A minibinder for the single-stranded DNA-binding protein of Rickettsia prowazekii

The starting design is a largely helical, 88-residue minibinder that lays a short strand along a strand of its target, the SSB domain of Rickettsia prowazekii single-stranded DNA-binding protein. All structures and binding effects described here are inferred by computation rather than measured.

Target sequence: LNKVILIGNVGRDPEIRTTGEGKKIINLSLATTETWKDRITSERKERTEWHRVVIFSEGLVSIVERYVTKGSKLYIEGSLQTRKWNDNSGQEKYTTEVVLQNFNSQL

Starting design: SSARERAIERAVDRAVRAWLESRRRGSLDPFARAAAELLEAIVGGPFIVLMPGISEYTPDQVRRKLRRILRLIAAEADRARAARRRHQ

Predicted structure:
Amino acid sequence: LNKVILIGNVGRDPEIRTTGEGKKIINLSLATTETWKDRITSERKERTEWHRVVIFSEGLVSIVERYVTKGSKLYIEGSLQTRKWNDNSGQEKYTTEVVLQNFNSQL
Amino acid sequence: SSARERAIERAVDRAVRAWLESRRRGSLDPFARAAAELLEAIVGGPFIVLMPGISEYTPDQVRRKLRRILRLIAAEADRARAARRRHQ
Repeated sequence: LNKVILIGNVGRDPEIRTTGEGKKIINLSLATTETWKDRITSERKERTEWHRVVIFSEGLVSIVERYVTKGSKLYIEGSLQTRKWNDNSGQEKYTTEVVLQNFNSQL
Repeated sequence: SSARERAIERAVDRAVRAWLESRRRGSLDPFARAAAELLEAIVGGPFIVLMPGISEYTPDQVRRKLRRILRLIAAEADRARAARRRHQ
């Protein structure tokens, strides 16, 4: 099972990209924040994690275009995908993203 | 039990009807708006719900999913409030 649920805030306006085939995809950054009390110092602590989110579904892309801006609160369901790429020096790099897509439409 | 639970179920019913309209039109817009209204009414702020494949659900699956989403968001709100609460 590969399922991710995130509840968080959009960090900046979504980026809309168009593929060579004319399909729109969305890249967005989602912040999740946890807060807790440090057991030793009793201080309130915060930790924010940033997630790369990629949206391939045309229906969802349309919703993001109309309703989602920086600061928007989202509930998302997606899956983890790690893609490999080469940087400018030829070194292999790996990027993990939360992907929103219909499995029958991606591959 | 009561009036709040009935209000929640009426809002869930509206969102399921909006989902049916979304399927008929080929657009997620009616569903996205109704779901955001439901979540705003229940948890005090608009959430936008993004789930791939929702159009392939049955109405019962949509209803069940909406209830689960409400539980998850409410639990997250409760944890955030507890962590921020300062006593004494």

Binder Ile48 and Leu50 form backbone hydrogen bonds with target Lys73, Tyr75 and Glu77, while their side chains meet a hydrophobic patch between that strand and a target helix. The binder's second helix rests on this helix around target Ile63, Arg66 and Tyr67, and its third covers target Tyr75. Each mutant is made from the best design so far and compared with it, and its changes are kept only if it comes out ahead.

1. The first mutant has histidine in place of Leu28, tyrosine in place of Arg33 and leucine in place of Ala83. Leu28 lies against target Gly59 and Ile63, and Arg33 against target Tyr67. Computed binding goes down. His28 trades nonpolar packing for a hydrogen bond to target Ser62, and binder Asp29 loses its bonds to the target helix. New hydrogen bonds from Tyr33 apparently do not compensate.

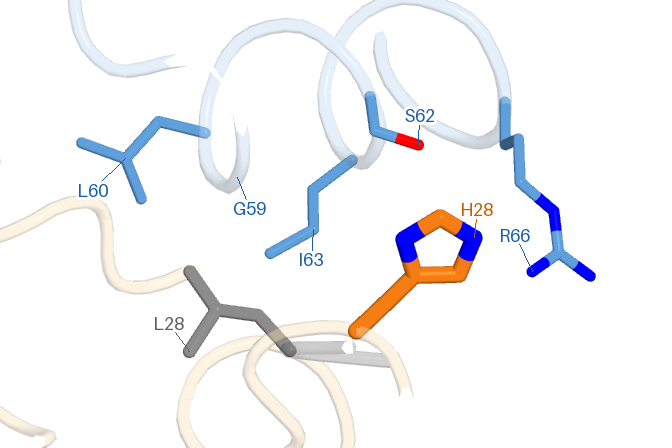
Histidine in place of Leu28 near target Gly59, Ser62 and Ile63, with the old side chain gray, the new one orange and target residues blue. Throughout, dashed lines are the polar contacts of just the one model drawn; some don't hold up in repeat predictions, and the text doesn't count them.

2. Tyrosine in place of Arg33 returns, with threonine in place of both Pro52 and Ala80. Pro52, just beyond the binder strand, touches target Leu60, Leu100 and Gln101. The prediction is about level. Thr52 keeps only Gln101 of these, while Tyr33 meets target Ile63 and hydrogen-bonds to Tyr67, so a gain may offset a loss.

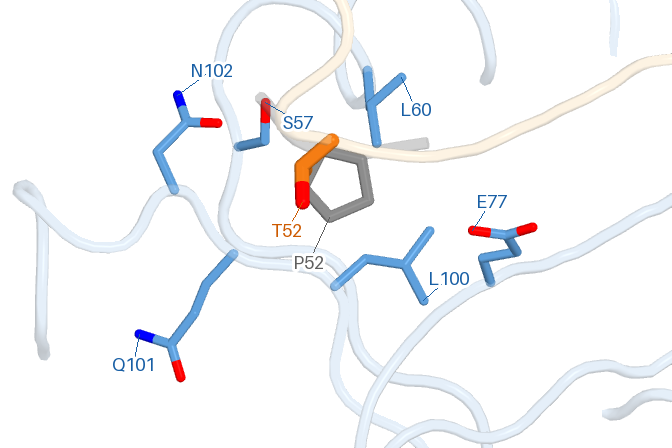
Threonine in place of Pro52, near target Leu60, Leu100 and Gln101.

3. Alanine stands in place of both Pro52 and Arg79, and glutamate in place of Ala80. Of the old residues, only the proline has steady target contacts. This mutant is predicted to bind worse. Glu80 forms a salt bridge with target Lys73, but Ala52 misses both target leucines and the second helix loses contacts with target Tyr67, which together probably cost more.

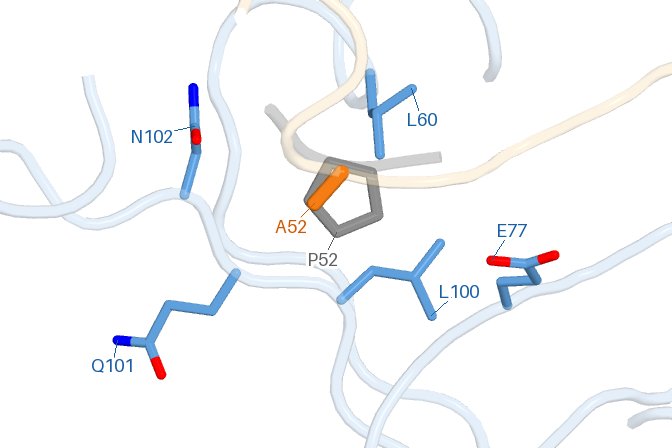
Alanine in place of Pro52, beside target Leu60, Leu100 and Asn102.

4. This mutant puts valine in place of both Leu50 and Met51, and asparagine in place of Ala80. Leu50 nestles among target Leu60, Ile63, Val64 and Ile76, and Met51 touches target Glu77. It comes out behind in the prediction. Val50 preserves the strand pairing but reaches only target Leu60 and Leu100, suggesting that it is too short to fill the patch. Val51 adds contact with target Tyr75.

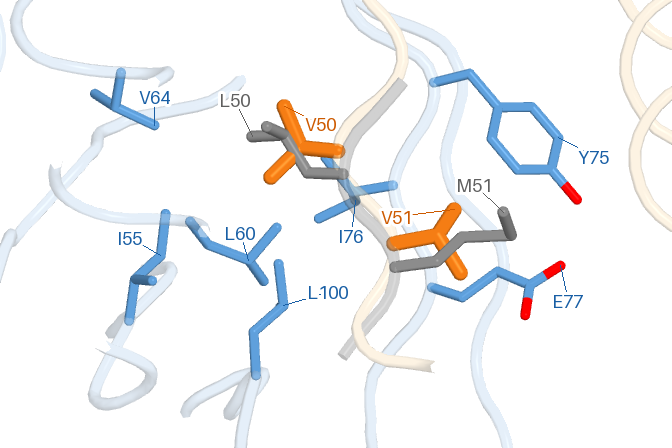
Valine in place of Leu50 and Met51, with target Leu60, Val64, Tyr75 and Glu77.

5. Next come leucine in place of Asp29, valine in place of Ile48 and glutamate in place of Arg84. Asp29 bonds to target Arg66 and Tyr67, and Ile48 contacts target Tyr67, Val68 and Leu74. The changes are predicted to destabilize the complex. Leu29 packs without polar bonds, and Val48 falls short of target Tyr67. A looser fit there may outweigh the new salt bridge from Glu84 to target Arg44.

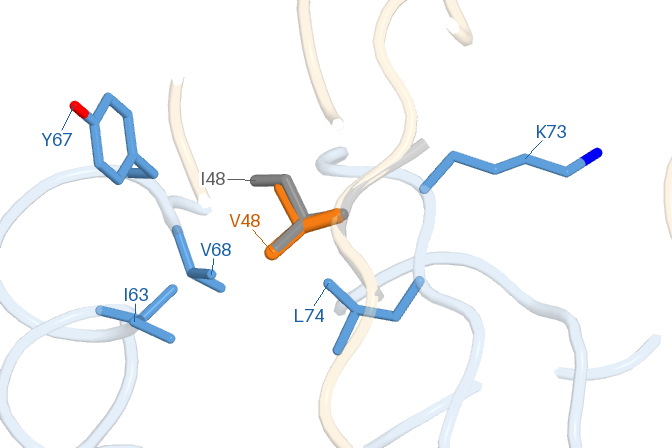
Valine in place of Ile48, near target Tyr67, Val68 and Leu74.

6. Valine in place of Asp29, the partner of target Arg66, accompanies alanine in place of Leu38 and histidine in place of Arg86, both off the interface. Computed binding is essentially unchanged. Val29 rests against target Ile63 and Arg66, so nonpolar contact can perhaps substitute for this salt bridge.

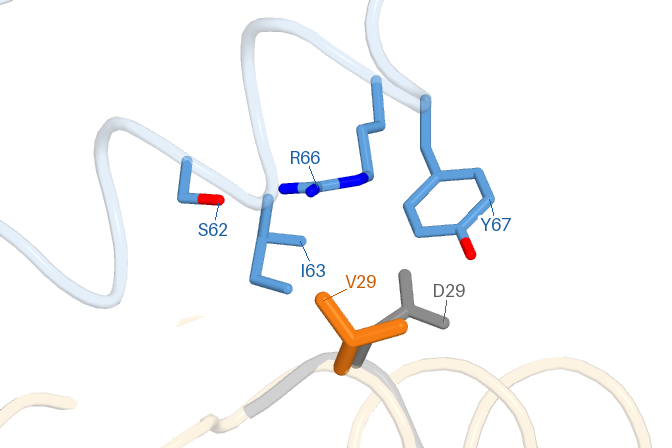
Valine in place of Asp29, facing target Ile63, Arg66 and Tyr67.

7. Here valine stands in place of Arg33, and tyrosine in place of both Met51 and Lys65. Arg33 touches target Tyr67, while the other two meet target Glu77, the lysine through a salt bridge. Computed binding goes down sharply. The mutant cannot be placed reliably on the target, so no contacts explain the result.

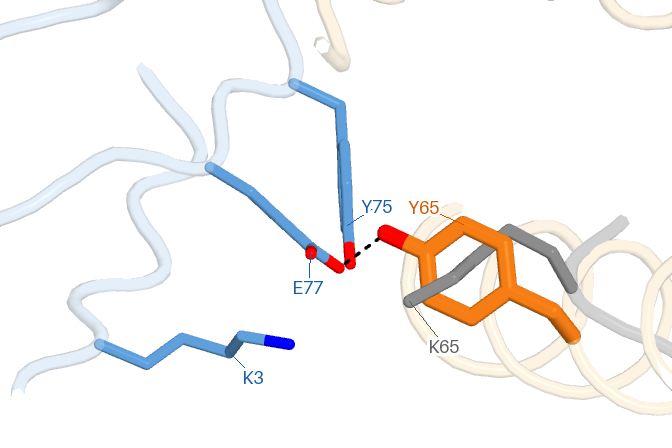
Tyrosine in place of Lys65, with target Lys3, Tyr75 and Glu77.

8. Serine in place of Leu28 and alanine in place of Asp29 alter two contacts with the target helix, and isoleucine in place of Val49 alters one with target Tyr75. The mutant scores below the best design so far. All three new side chains merely graze the target, and lost packing is the likely cause.

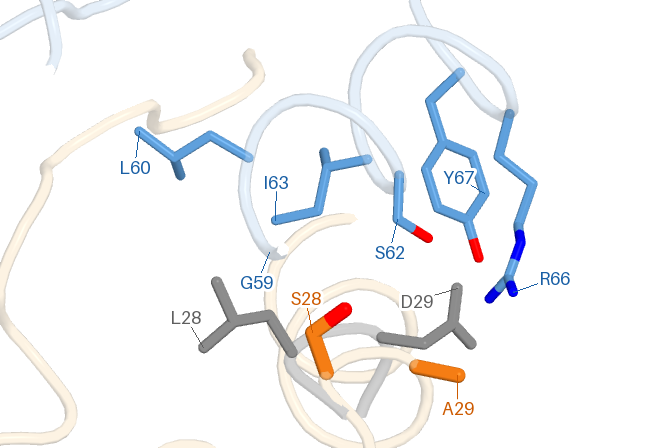
Serine in place of Leu28 and alanine in place of Asp29, near target Gly59, Ile63 and Arg66.

9. Tryptophan in place of Asp29, beside target Arg66, joins tyrosine in place of Ile48 and methionine in place of Leu50, both on the hydrophobic patch. The combination is predicted to bind worse. Met50 retains the leucine's partners and both aromatics extend their contacts, though the salt bridge to Arg66 disappears. The contacts offer no clear explanation.

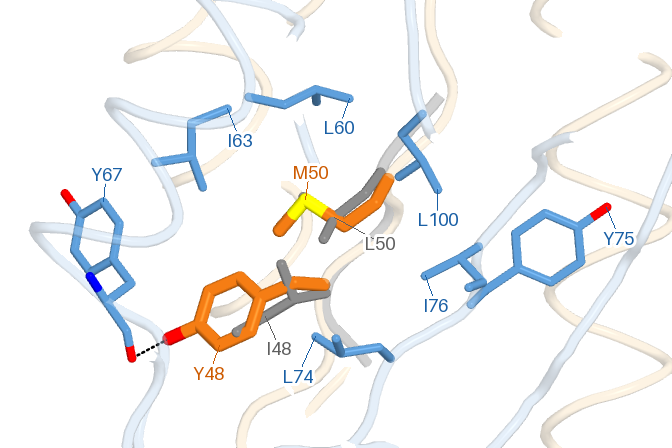
Methionine in place of Leu50 and tyrosine in place of Ile48, among target Leu60, Tyr67, Leu74 and Ile76.

10. The changes are isoleucine in place of Met51, which touches target Glu77, and glutamate in place of both Ser55 and Ala80, which lack steady contacts. This mutant comes out far ahead in the prediction, and all three changes carry forward. Ile51 spans target Tyr75 and Glu77, Glu55 hydrogen-bonds to target Asn102, and binder Leu50 gains target Leu100. Glu80 has no steady partner. The beta-branched isoleucine may brace the end of the strand while Glu55 ties down the loop, but neither effect is isolated.

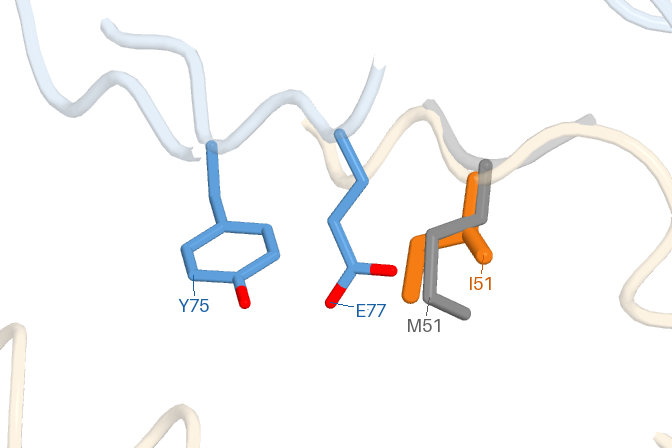
Isoleucine in place of Met51, beside target Tyr75 and Glu77.

11. The third helix receives tyrosine in place of Glu76, tryptophan in place of Ala82 and aspartate in place of Ala83. Glu76 skims target Ile7, and Ala83 now rests on target Thr35. Computed binding goes down. Tyr76 covers Ile7 as binder Ile73 loses that contact, and Asp83 hydrogen-bonds to Thr35. The contacts are mostly gains and leave the decline unexplained.

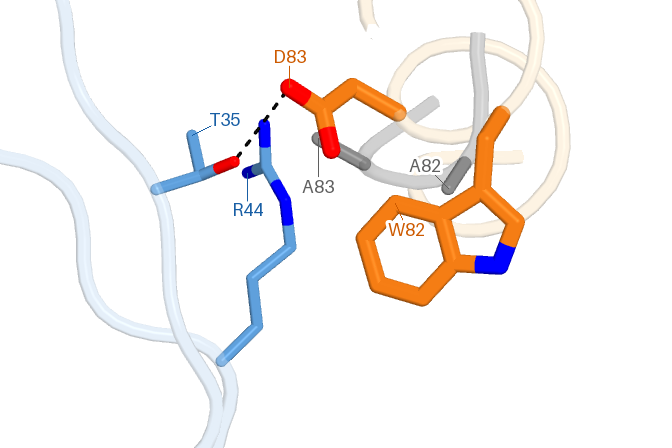
Aspartate in place of Ala83 and tryptophan in place of Ala82, near target Thr35 and Arg44.

12. This mutant carries tyrosine in place of Pro52, valine in place of Ile69 and glutamine in place of Ala82. The proline's partners include target Leu60 and Glu77, and Ile69 lies on target Tyr75. It is predicted to bind far worse. Tyr52 leaves those two partners for target Gly78 and Asn102, and binder Gly53 and Glu55 lose their hydrogen bonds to Asn102. The large ring probably displaces the loop, whereas Val69 keeps its contact.

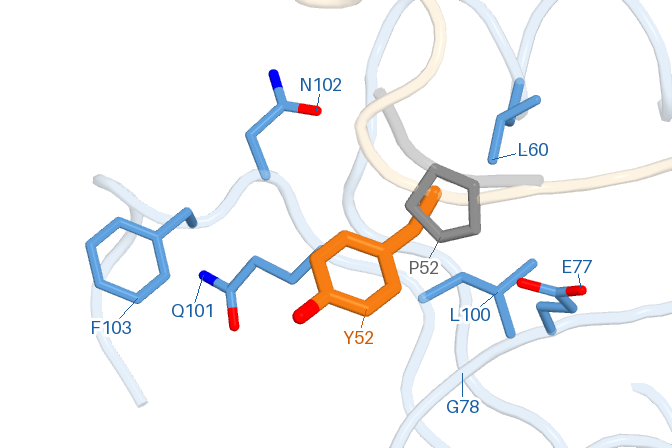
Tyrosine in place of Pro52, among target Leu60, Gly78, Gln101 and Asn102.

13. Isoleucine in place of Arg33, on target Tyr67, comes with tyrosine in place of Leu50, in the hydrophobic patch, and leucine in place of Glu76. The set is predicted to destabilize the complex greatly. Tyr50 hydrogen-bonds to target Gln101 and Asn102 but gives up Ile63, Val64 and Ile76, and binder Leu28 loses its hold on the target helix. Polar bonds seem a poor exchange for this packing.

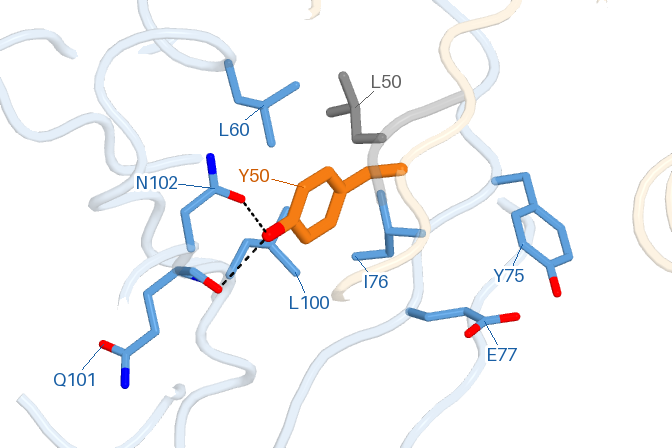
Tyrosine in place of Leu50, with target Leu60, Ile76, Gln101 and Asn102.

14. Leucine stands in place of Pro52, isoleucine in place of Glu76 and glutamine in place of Ala83. The old residues sit by target Leu60, Ile7 and Thr35, respectively. The mutant scores below the best design so far. Leu52 gains a backbone hydrogen bond with target Glu77 but loses Leu60, and binder Gly53 releases target Asn102. A shifted loop may outweigh the added contacts of the third helix.

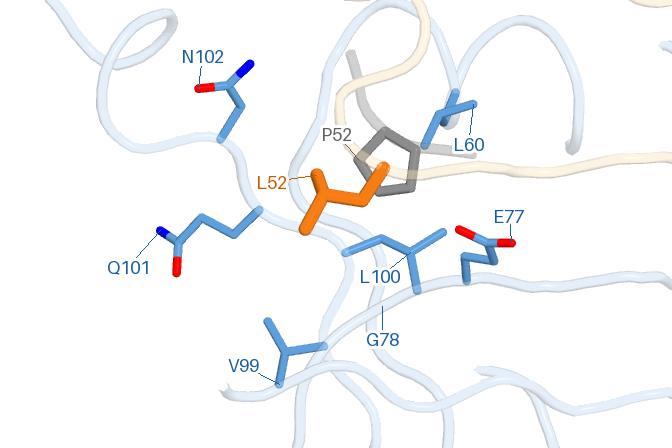
Leucine in place of Pro52, near target Leu60, Glu77 and Asn102.

15. Glutamate in place of Asp29 is combined with leucine in place of Pro46 and glycine in place of Glu55. Asp29 bonds to target Arg66 and Tyr67, Pro46 brushes target Lys73, and Glu55 bonds to target Asn102. In the prediction, the mutant comes out behind. Glu29 and Leu46 reproduce the old contacts, so the likelier cause is Gly55, which forfeits the hydrogen bond and may loosen the loop.

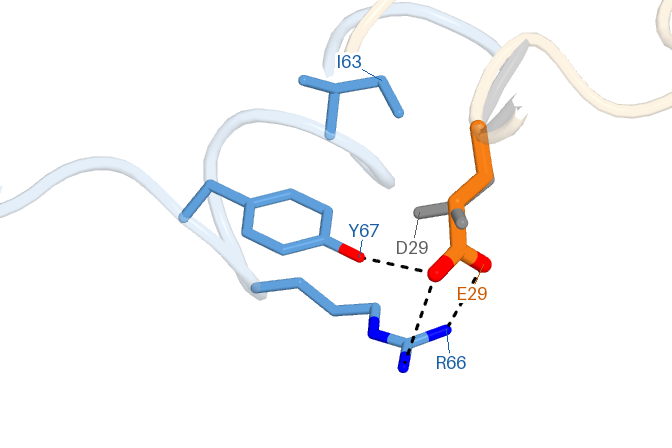
Glutamate in place of Asp29, facing target Ile63, Arg66 and Tyr67.

16. Tryptophan stands in place of both Phe47 and Ile48, with tyrosine in place of Leu50. Phe47 touches target Ile7, Lys73 and Leu74, and the other two fill the hydrophobic patch. Computed binding goes down. Trp48 spreads widely across the patch and Tyr50 again reaches target Asn102, but binder Leu28 and Asp29 lose packing on the target helix. The added bulk plausibly crowds the second helix away.

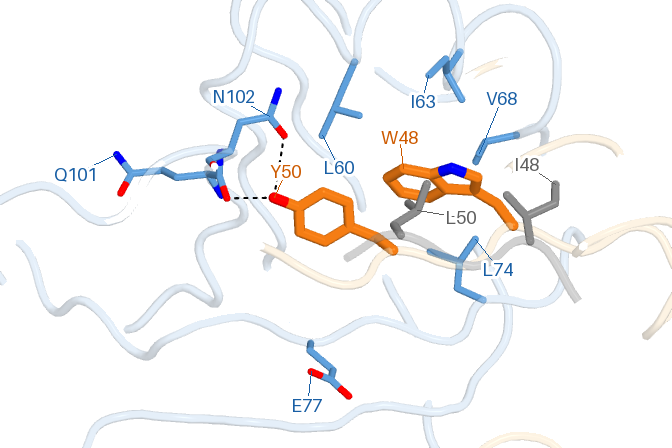
Tryptophan in place of Ile48 and tyrosine in place of Leu50, among target Leu60, Ile63, Leu74 and Asn102.

17. This mutant has aspartate in place of Ser27, tyrosine in place of Phe47 and glutamate in place of Ala82. Only Phe47 has steady partners, target Ile7, Lys73 and Leu74. The mutant is predicted to bind better and becomes the best design so far. Tyr47 keeps the same partners and neither acid finds a steady one, so contacts do not explain the gain. Longer-range attraction to basic target residues is one possibility.

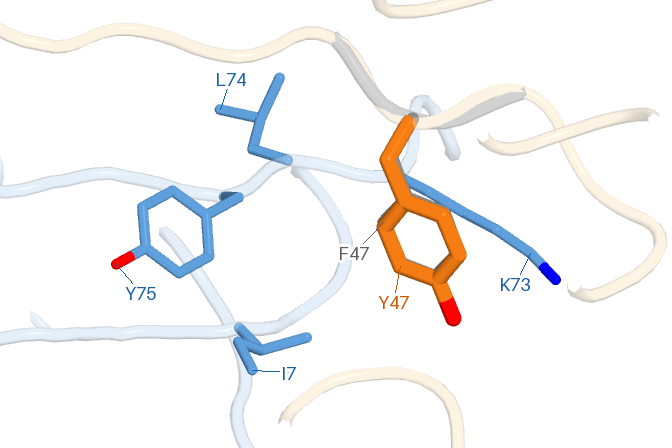
Tyrosine in place of Phe47, beside target Ile7, Lys73 and Leu74.

18. Aspartate in place of Gly45 joins leucine in place of Tyr57 and valine in place of Ile69. Gly45 has no steady partner, Tyr57 grazes target Glu77, and Ile69 lies on target Tyr75. Computed binding goes up slightly, and the changes are kept. Val69 holds Tyr75, while Asp45 touches target Lys73 and binder Glu80 forms a salt bridge with that lysine. Better charge pairing may account for the small gain.

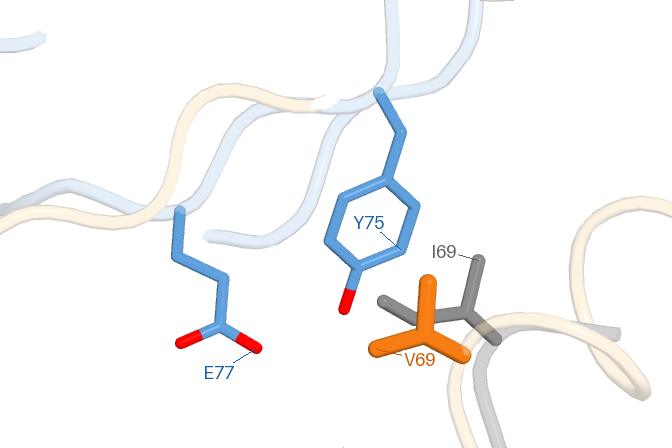
Valine in place of Ile69, near target Tyr75 and Glu77.

The best design overall combines the changes of mutants 10, 17 and 18. It is predicted to bind far better than the start, with a confidently modelled interface.

Final design: SSARERAIERAVDRAVRAWLESRRRGDLDPFARAAAELLEAIVGDPYIVLIPGIEELTPDQVRRKLRRVLRLIAAEADREREARRRHQ

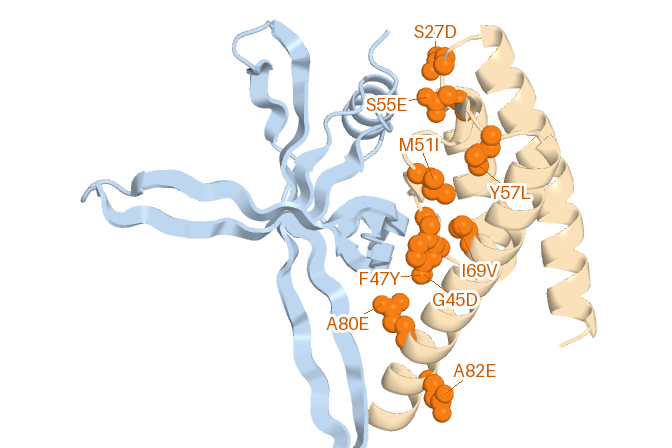
The whole final complex, with the target pale blue, the binder pale orange and side chains that differ from the start as orange spheres.

The predictions favor a binder strand paired with target Lys73 to Glu77, with medium-sized aliphatic side chains, Ile48 and Leu50, filling the hydrophobic patch. Beyond it they favor binder Ile51 against target Tyr75, a compact Pro52 against target Leu60 and Leu100, and hydrogen bonds from Gly53 and Glu55 to target Asn102. On the flanks, the preferred binder has Leu28 on the target helix, an aromatic residue at 47 by target Ile7, and nonpolar residues at 49, 69 and 73 around target Tyr75. Acids suit the basic rim: in the final model, binder Asp27 and Asp29 pair with target Arg66, and Glu80 with target Lys73, although valine appears tolerable at 29.

The predictions disfavor smaller or aromatic residues at binder positions 48 and 50, bulky ones at 52, polar ones at 28 and glycine at 55. Because every mutant combines several changes, each preference is an inference. Taken together, they suggest that extra peripheral contacts seldom repay a disturbance of the central strand and its loop.